Nanobody variants against a VRR-NUC domain protein

The starting design is a 120-residue nanobody that sits against a surface of helices, strands and loops on a VRR-NUC domain-containing protein from Enterobacterales. Every structure and every effect on binding described here is computed rather than measured.

Target sequence: MEEQAALIEWADKTVIDGIRIGDYLIHIPNEGKRGPKAAIDAKRLGVRAGVPDLFLVLPRGGYAGLWVEMKSNTGIPSSVQIKWMNKLICEGYAVALCHGFRRGKDSIMKYIAK

Starting nanobody: QWQLVESGGGLVQAGGSLRLSCTASGFTFSEQALGWYRQTAGNEREWVALIFSDGDTDYADSVKGRFTISRDNAKNTVYLQMNSLKPEDTAVYYCTALDFGSVYLIRRYWGQGTPVTVSS

Here is the predicted structure of the unmutated complex.
């Protein structure tokens, strides 16, 4: 969480090629710990388990956009996350798995330079 | 570079069985998500089955109960056991792997495909 917040803060302060990164970087609220009522309501409104944490709404290098999964350690993605990553890659999106702020920043910068 | 090589395809009668194999080189299977897709002419590749490093599996509804995915990490091989085959299962079958060890973008690797024909 702290690493993701740092990435958002960096994106909001960063302009590359006339584009403020934070204007195109959105957080997808993933399903967290919820009571039964809140989980039912979230599902009815389209909250989907396993969707990557962040989406950069900029097509680059033949990709329709960049999805970023933030991990604060060396953990691997869950099976639900992997199913989403497969789907997104198949549909023409780029996907990055980022362990920390620095990796997230470098991945976004490399993607935008495409 | 990573390579995936499929084998075991062929012609089989409806109701029959085939076992597909996919062997990897250039990487270690034990840390990857592996799967099978299939493709008929003029259509997009269709997901069939996935197996994860922890042994958990998932299947497309059209093959549940008939197909079983498994892995042998010592042989760097993933298998697809296909039972009760139907003519609708006719396709080129592709092995796939997701590389989570990349320093940049997650990459999906494909084999060259092994054709399966199920005759009625």

Numbering is sequential along each chain and follows no antibody scheme. In CDR1, Ala33 touches target Ile82. In CDR2, Phe52 lies against target Ser79, Ile82 and Lys83, and Asp58 forms a salt bridge with that lysine.

CDR3 supplies the rest. Its Leu98 meets target Asn86, Phe100 covers target Pro77 and Ile82, and the Val103 backbone hydrogen-bonds to target Arg103. Binder Tyr104 lies near target Lys110, and binder Leu105 rests on target Tyr63 and Ala94. Further along the loop, Ile106 pairs backbone to backbone with target Val95, and Arg108 reaches target Asn86 and Ile89. Each variant is compared with the parent sequence, meaning the best design so far.

Variant 1. What does A33P/V103P do to binding?

Prediction: The pair is predicted to weaken binding. In the parent sequence, Ala33 touches target Ile82 and the Val103 backbone bonds to target Arg103. Proline restricts the backbone and could disturb either loop, but the variant has no reliable pose to show which.

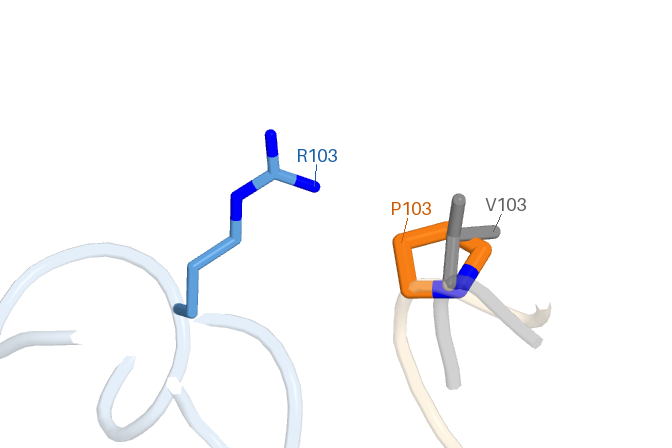
V103P beside target Arg103, with the old side chain in gray, the new one in orange and the target in blue. Only one of the repeated predictions is pictured each time, with dashes for its possible hydrogen bonds; the description keeps to bonds found in a majority of the models.

Variant 2. How does V103P fare alone?

Prediction: It is predicted to be damaging, so this mutation could account for the previous result without A33P. The binder cannot be placed with confidence. Proline lacks an amide hydrogen and limits loop shape, which may disrupt the backbone bond to target Arg103.

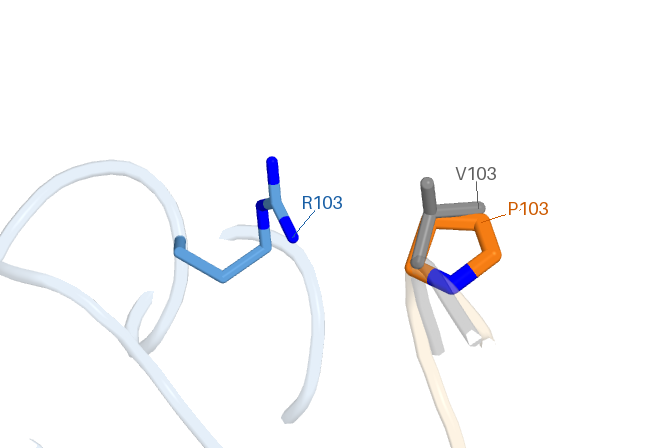
V103P with target Arg103.

Variant 3. What follows from L98H/V103Q?

Prediction: The modelled interface deteriorates. Binder Leu98, which lies against target Asn86, and binder Val103, bonded to target Arg103, both become polar. Lost hydrophobic packing is a possible cause, but the pose is uncertain and the effects cannot be separated.

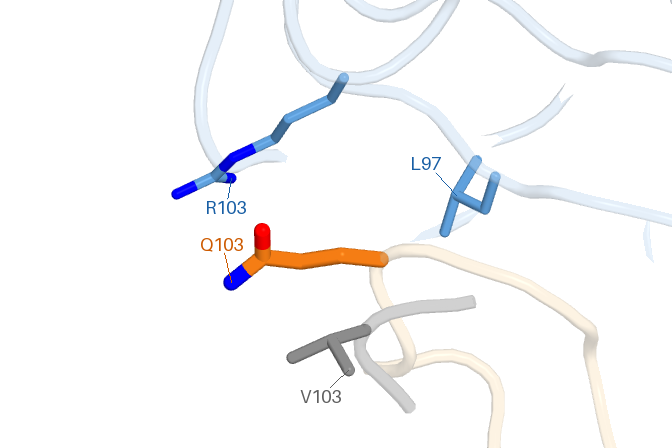
V103Q near target Leu97 and Arg103.

Variant 4. How does D58A/R108G compare?

Prediction: This variant is predicted to bind more weakly. Alanine cannot keep the salt bridge to target Lys83, and glycine has no side chain to hydrogen-bond with target Asn86 or cover target Ile89. Either loss could matter, and no dependable pose emerges.

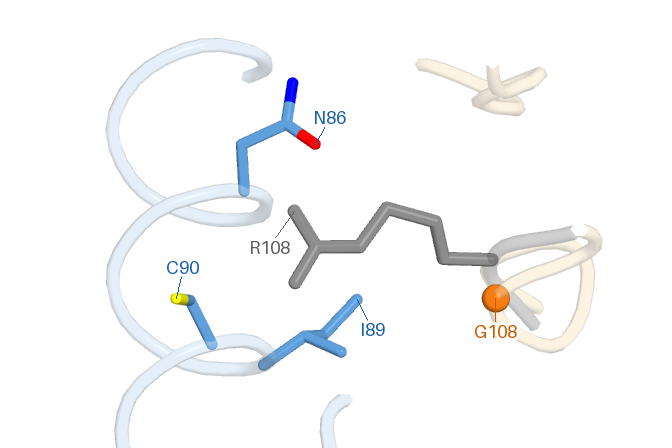
R108G overlaid on the parent pose, with target Asn86, Ile89 and Cys90.

Variant 5. What is expected of F52H/Y104Q?

Prediction: Weaker binding is expected. The parent's Phe52 contacts target Ser79, Ile82 and Lys83, while its Tyr104 lies along target Ser107, Lys110, Tyr111 and Lys114 and bonds to the Tyr111 backbone. Both replacements are smaller and more polar, but their contacts are unresolved, leaving the cause open.

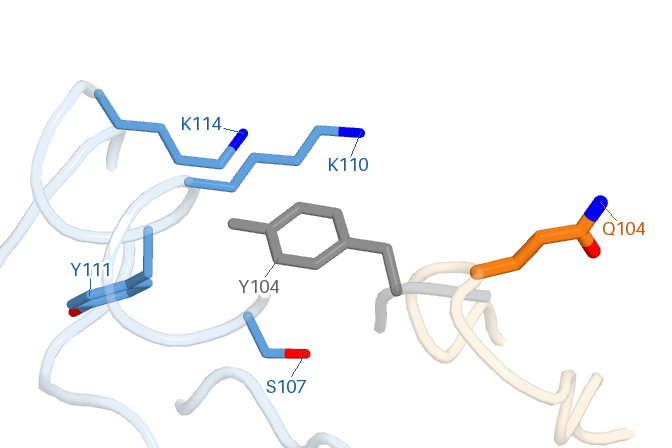
Y104Q overlaid on the parent pose, with target Ser107, Lys110, Tyr111 and Lys114.

Variant 6. What happens with A33F/F100D?

Prediction: The combination is predicted to be damaging. It adds bulk where binder Ala33 meets target Ile82, and a charge where binder Phe100 covers target Pro77 and Ile82. Crowding or a buried carboxylate could upset this nonpolar patch, though no trustworthy pose confirms either.

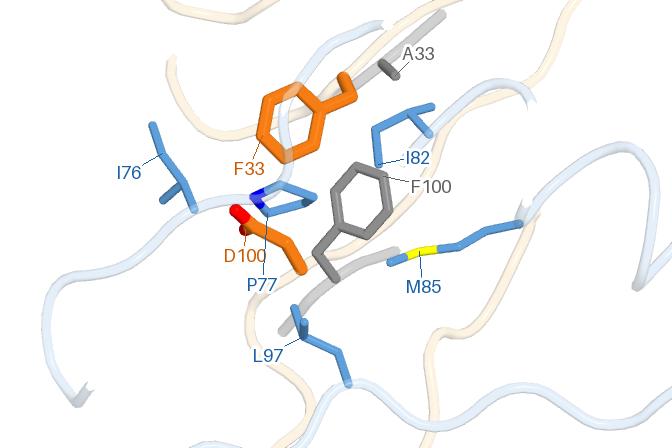
F100D and A33F with target Ile76, Pro77, Ile82, Met85 and Leu97.

Variant 7. Does V103P/I106V change binding?

Prediction: It is predicted to weaken binding. The parent's Ile106 nestles among target Met85, Ile89, Val95 and Leu97, whereas the variant's placement is uncertain. Since V103P is unfavorable alone, this says little about the shorter side chain at binder position 106.

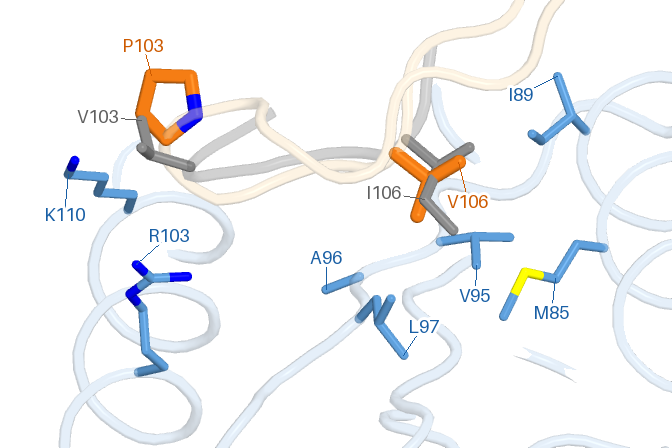
I106V and V103P with target Met85, Ile89, Val95, Leu97 and Arg103.

Variant 8. Where does F52H/L105G rank?

Prediction: It ranks below the parent sequence, with weaker modelled binding. Glycine removes the side chain resting on target Tyr63 and Ala94 and may loosen CDR3, while histidine changes the ring facing target Ser79, Ile82 and Lys83. No clear pose results, and neither mutation can be singled out.

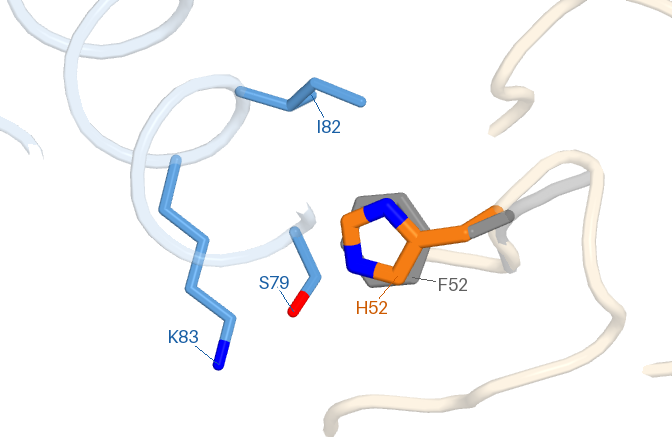
F52H overlaid on the parent pose, with target Ser79, Ile82 and Lys83.

Variant 9. What is the effect of D56I/L98S?

Prediction: The modelled interface deteriorates. Binder Asp56 only grazes target Ser79, whereas binder Leu98 sits against target Asn86. Shrinking the leucine is a plausible cause, but with the new contacts unknown, D56I cannot be excluded.

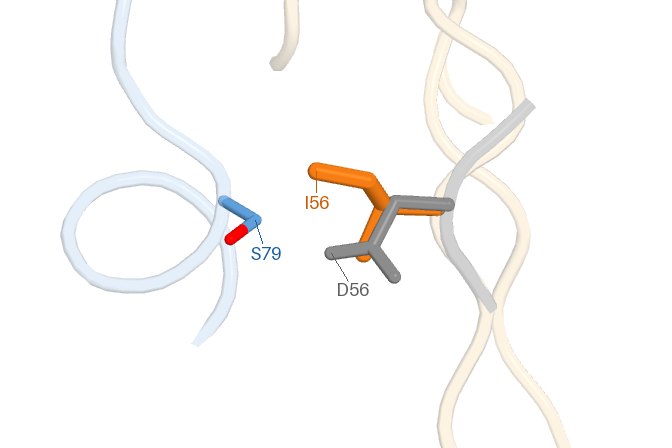
D56I overlaid on the parent pose, with target Ser79.

Variant 10. How does Y104R/L105S fare?

Prediction: It is predicted to bind more weakly, so the starting design remains the parent sequence. Arginine brings positive charge to where binder Tyr104 meets target Lys110 and Lys114, and serine offers little to the leucine's site on target Tyr63 and Ala94. Repulsion and lost packing are only inferences, since the pose is unreliable.

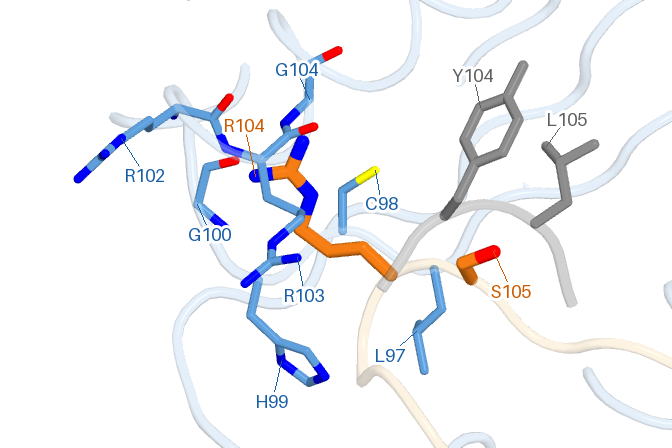
Y104R and L105S overlaid on the parent pose, with target residues including Leu97, His99 and Arg103.

Variant 11. What does A33T/R108N do?

Prediction: The pair is predicted to strengthen binding and becomes the parent sequence. Binder Asn108 keeps a hydrogen bond to target Asn86 and contact with target Ile89, giving up arginine's bond to the Asn86 backbone. Binder Thr33 only brushes target Ile82.

Elsewhere, binder Leu50 gains contact with target Ser79 and Ile82, and binder Phe52 with target Ile76. The binder loses its Asp58 salt bridge, its Leu98 contact with target Asn86 and its Tyr104 bond to target Tyr111. The benefit may come from this resettling, and cannot be assigned to either mutation.

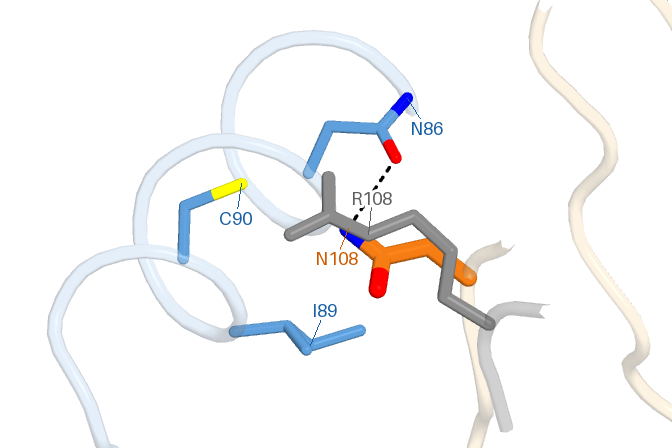
R108N with target Asn86, Ile89 and Cys90.

Variant 12. How does F100L compare?

Prediction: It is predicted to be advantageous and is carried forward. In the current parent, Phe100 touches target Pro77, Ile82, Met85 and Leu97, of which leucine keeps Pro77 and Ile82. Binder Tyr104 regains its bond to the target Tyr111 backbone, while binder Phe52 leaves target Ile76. The shorter contact list does not explain the gain, but a smaller, more flexible hydrophobic side chain may fit this patch more easily.

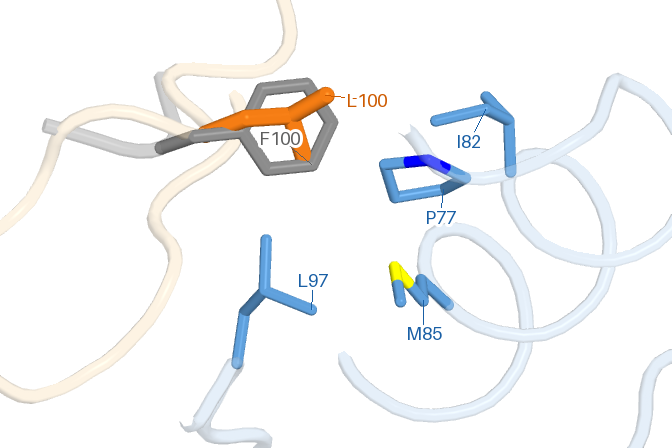
F100L with target Pro77, Ile82, Met85 and Leu97.

Variant 13. What follows from L98S/L105N?

Prediction: The modelled interface deteriorates sharply. The parent's Leu98 now rests on target Ile82, and its Leu105 on target Tyr63 and Ala94. Polar replacements probably suit these hydrophobic partners poorly, and the variant finds no convincing placement.

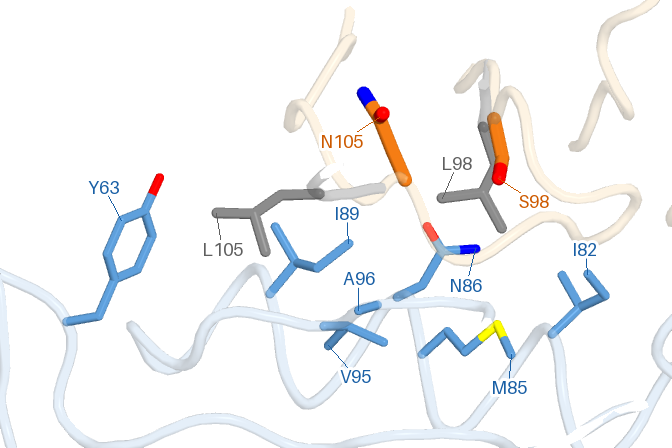
L105N and L98S overlaid on the parent pose, with target residues including Tyr63, Ile82, Met85 and Asn86.

Variant 14. What is expected of I106F/N108W?

Prediction: Much weaker binding is expected. Binder Ile106 fits among target Met85, Ile89, Val95 and Leu97, while binder Asn108 bonds to target Asn86. Large rings might crowd this region and strain the backbone pairing with target Val95, although the pose is too uncertain to tell.

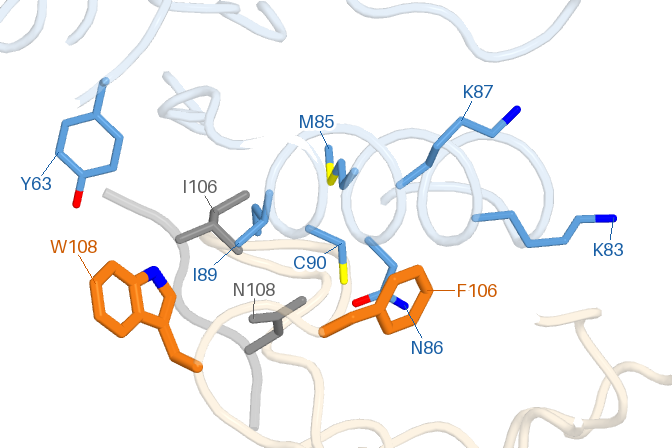
I106F and N108W overlaid on the parent pose, with target residues including Met85, Asn86, Ile89 and Cys90.

Variant 15. What happens with T33P/Y104D?

Prediction: This variant is predicted to bind more tightly and becomes the parent sequence. Binder Pro33 contacts target Ile82, as Thr33 does in its parent. Binder Asp104 keeps contact with target Lys110 but gives up tyrosine's packing on target Ser107 and Tyr111 and its bond to the latter's backbone. A negative charge may suit the nearby lysine, and proline may steady CDR1, but their shares are unknown.

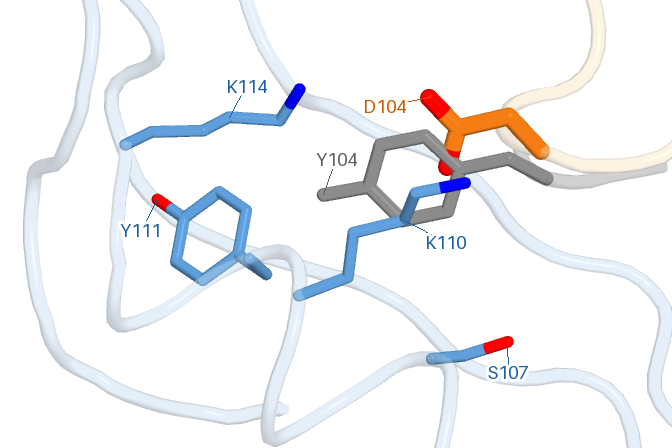
Y104D with target Ser107, Lys110, Tyr111 and Lys114.

Variant 16. Does F52N/I106V change binding?

Prediction: The modelled interface improves, and both mutations are kept. Binder Asn52 trades the ring's contacts with target Ile76, Ser79 and Ile82 for a hydrogen bond to the target Pro77 backbone. Binder Val106 retains target Ile89 and the pairing with target Val95, and touches target Ala96 in place of Met85 and Leu97. Binder Asp54 gains target Ile76, while binder Asp104 no longer packs against target Lys110. The new hydrogen bond or a neater fit along the strand could be responsible.

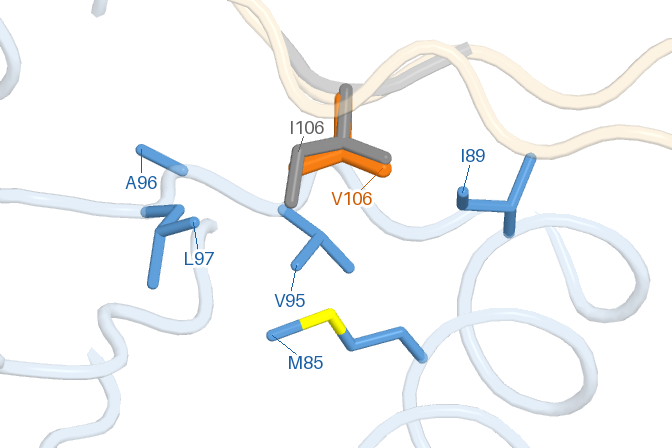
I106V with target Met85, Ile89, Val95, Ala96 and Leu97.

Variant 17. What is the effect of N52V/N108R?

Prediction: The pair is predicted to weaken binding and is not kept. Binder Val52 touches target Ser79 and Ile82 but lacks the bond to target Pro77. Binder Arg108 still bonds to target Asn86 but loses target Ile89. Binder Leu50 shifts from target Ser79 and Ile82 to Lys83 and Asn86, binder Trp47 leaves target Lys83, and binder Tyr37 meets target Cys90. Together these changes suggest a less favorable seating.

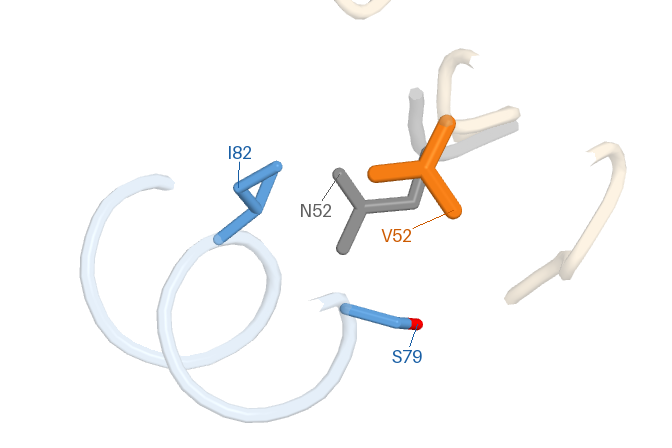
N52V with target Ser79 and Ile82, the parent binder overlaid on the variant's pose.

Variant 18. How does L50Y fare?

Prediction: It is predicted to be tolerated, with binding about unchanged, and the parent sequence stays. Binder Leu50 touches target Ser79 and Ile82, whereas tyrosine touches target Ile82 and Lys83 and hydrogen-bonds to target Asn86. The gains and losses appear to cancel.

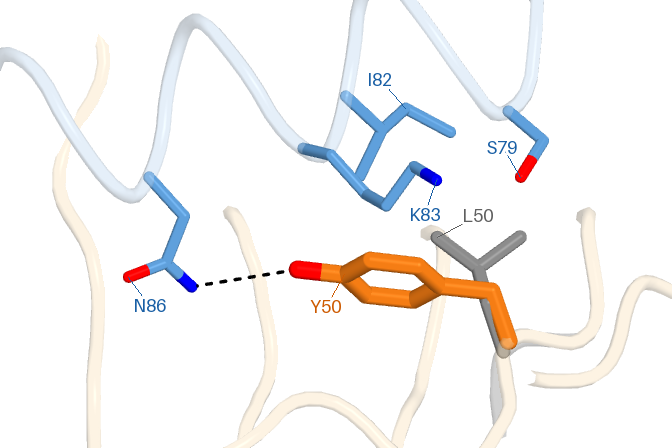
L50Y with target Ser79, Ile82, Lys83 and Asn86.

Variant 19. What does S53V/V106F do?

Prediction: It is predicted to be severely damaging and is not kept. Binder position 53 only skims target Ile76 with either residue. Binder Phe106 preserves the backbone bond to target Val95 but exchanges target Ile89 and Ala96 for Met85 and Leu97. Binder Asp58 leaves target Ser79 for a salt bridge with target Lys83, and binder Leu100 loses target Leu97. The ring may displace its neighbors, in keeping with variant 14, though neither variant isolates it.

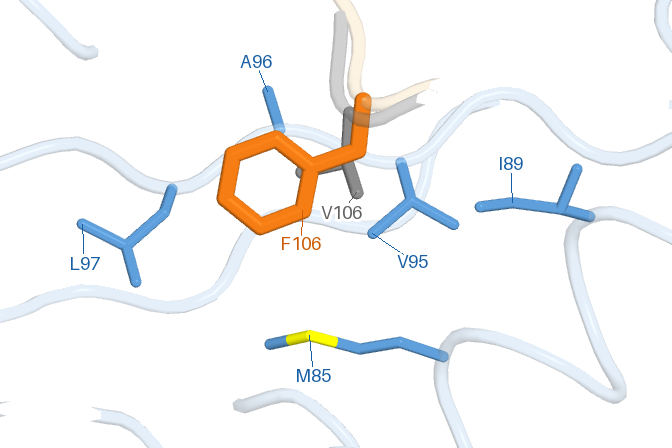
V106F with target Met85, Ile89, Val95, Ala96 and Leu97.

The best design overall is variant 16, which carries A33P/F52N/F100L/Y104D/I106V/R108N relative to the start. It is predicted to bind far more tightly than the starting design, and its interface is modelled with confidence.

Final nanobody: QWQLVESGGGLVQAGGSLRLSCTASGFTFSEQPLGWYRQTAGNEREWVALINSDGDTDYADSVKGRFTISRDNAKNTVYLQMNSLKPEDTAVYYCTALDLGSVDLVRNYWGQGTPVTVSS

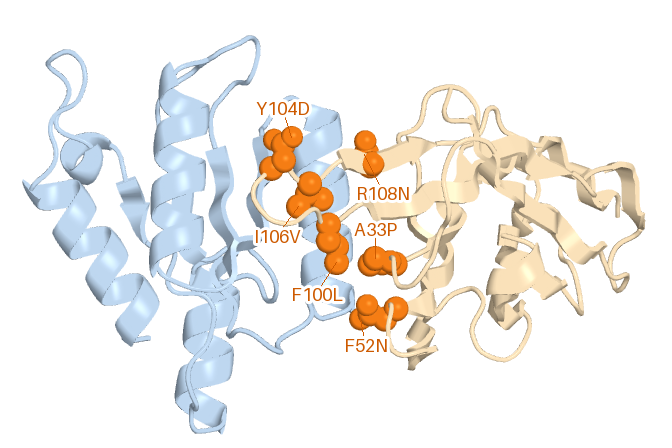
The final complex, with the target in pale blue, the binder in pale orange and side chains that differ from the start as orange spheres.

The predictions favor a binder whose CDR3 lays moderately sized aliphatic side chains across this target. Binder Leu98 covers target Ile82, Met85 and Asn86, binder Leu100 covers target Pro77 and Leu97, and binder Leu105 covers target Tyr63 and Ala94. Binder Val106 pairs with the target strand at Val95, and binder Val103 rests on target Arg103. Support comes from binder Pro33 and Leu50 on target Ile82, framework Trp47 on target Lys83, and framework Trp110 on target Asn86 and Cys90.

Around this core, the predictions favor short polar side chains with specific partners: binder Asn52 for the target Pro77 backbone, binder Asp58 for target Ser79, binder Asn108 for target Asn86, and binder Asp104 for a salt bridge with target Lys110. Of the retained mutations, only F100L is tested alone, so the others are supported as pairs.

The clearest thing to avoid is proline at binder position 103. On the evidence of paired mutations, the predictions also disfavor polar residues at binder positions 98 and 105, glycine at 105, aspartate at 100 and phenylalanine at 106.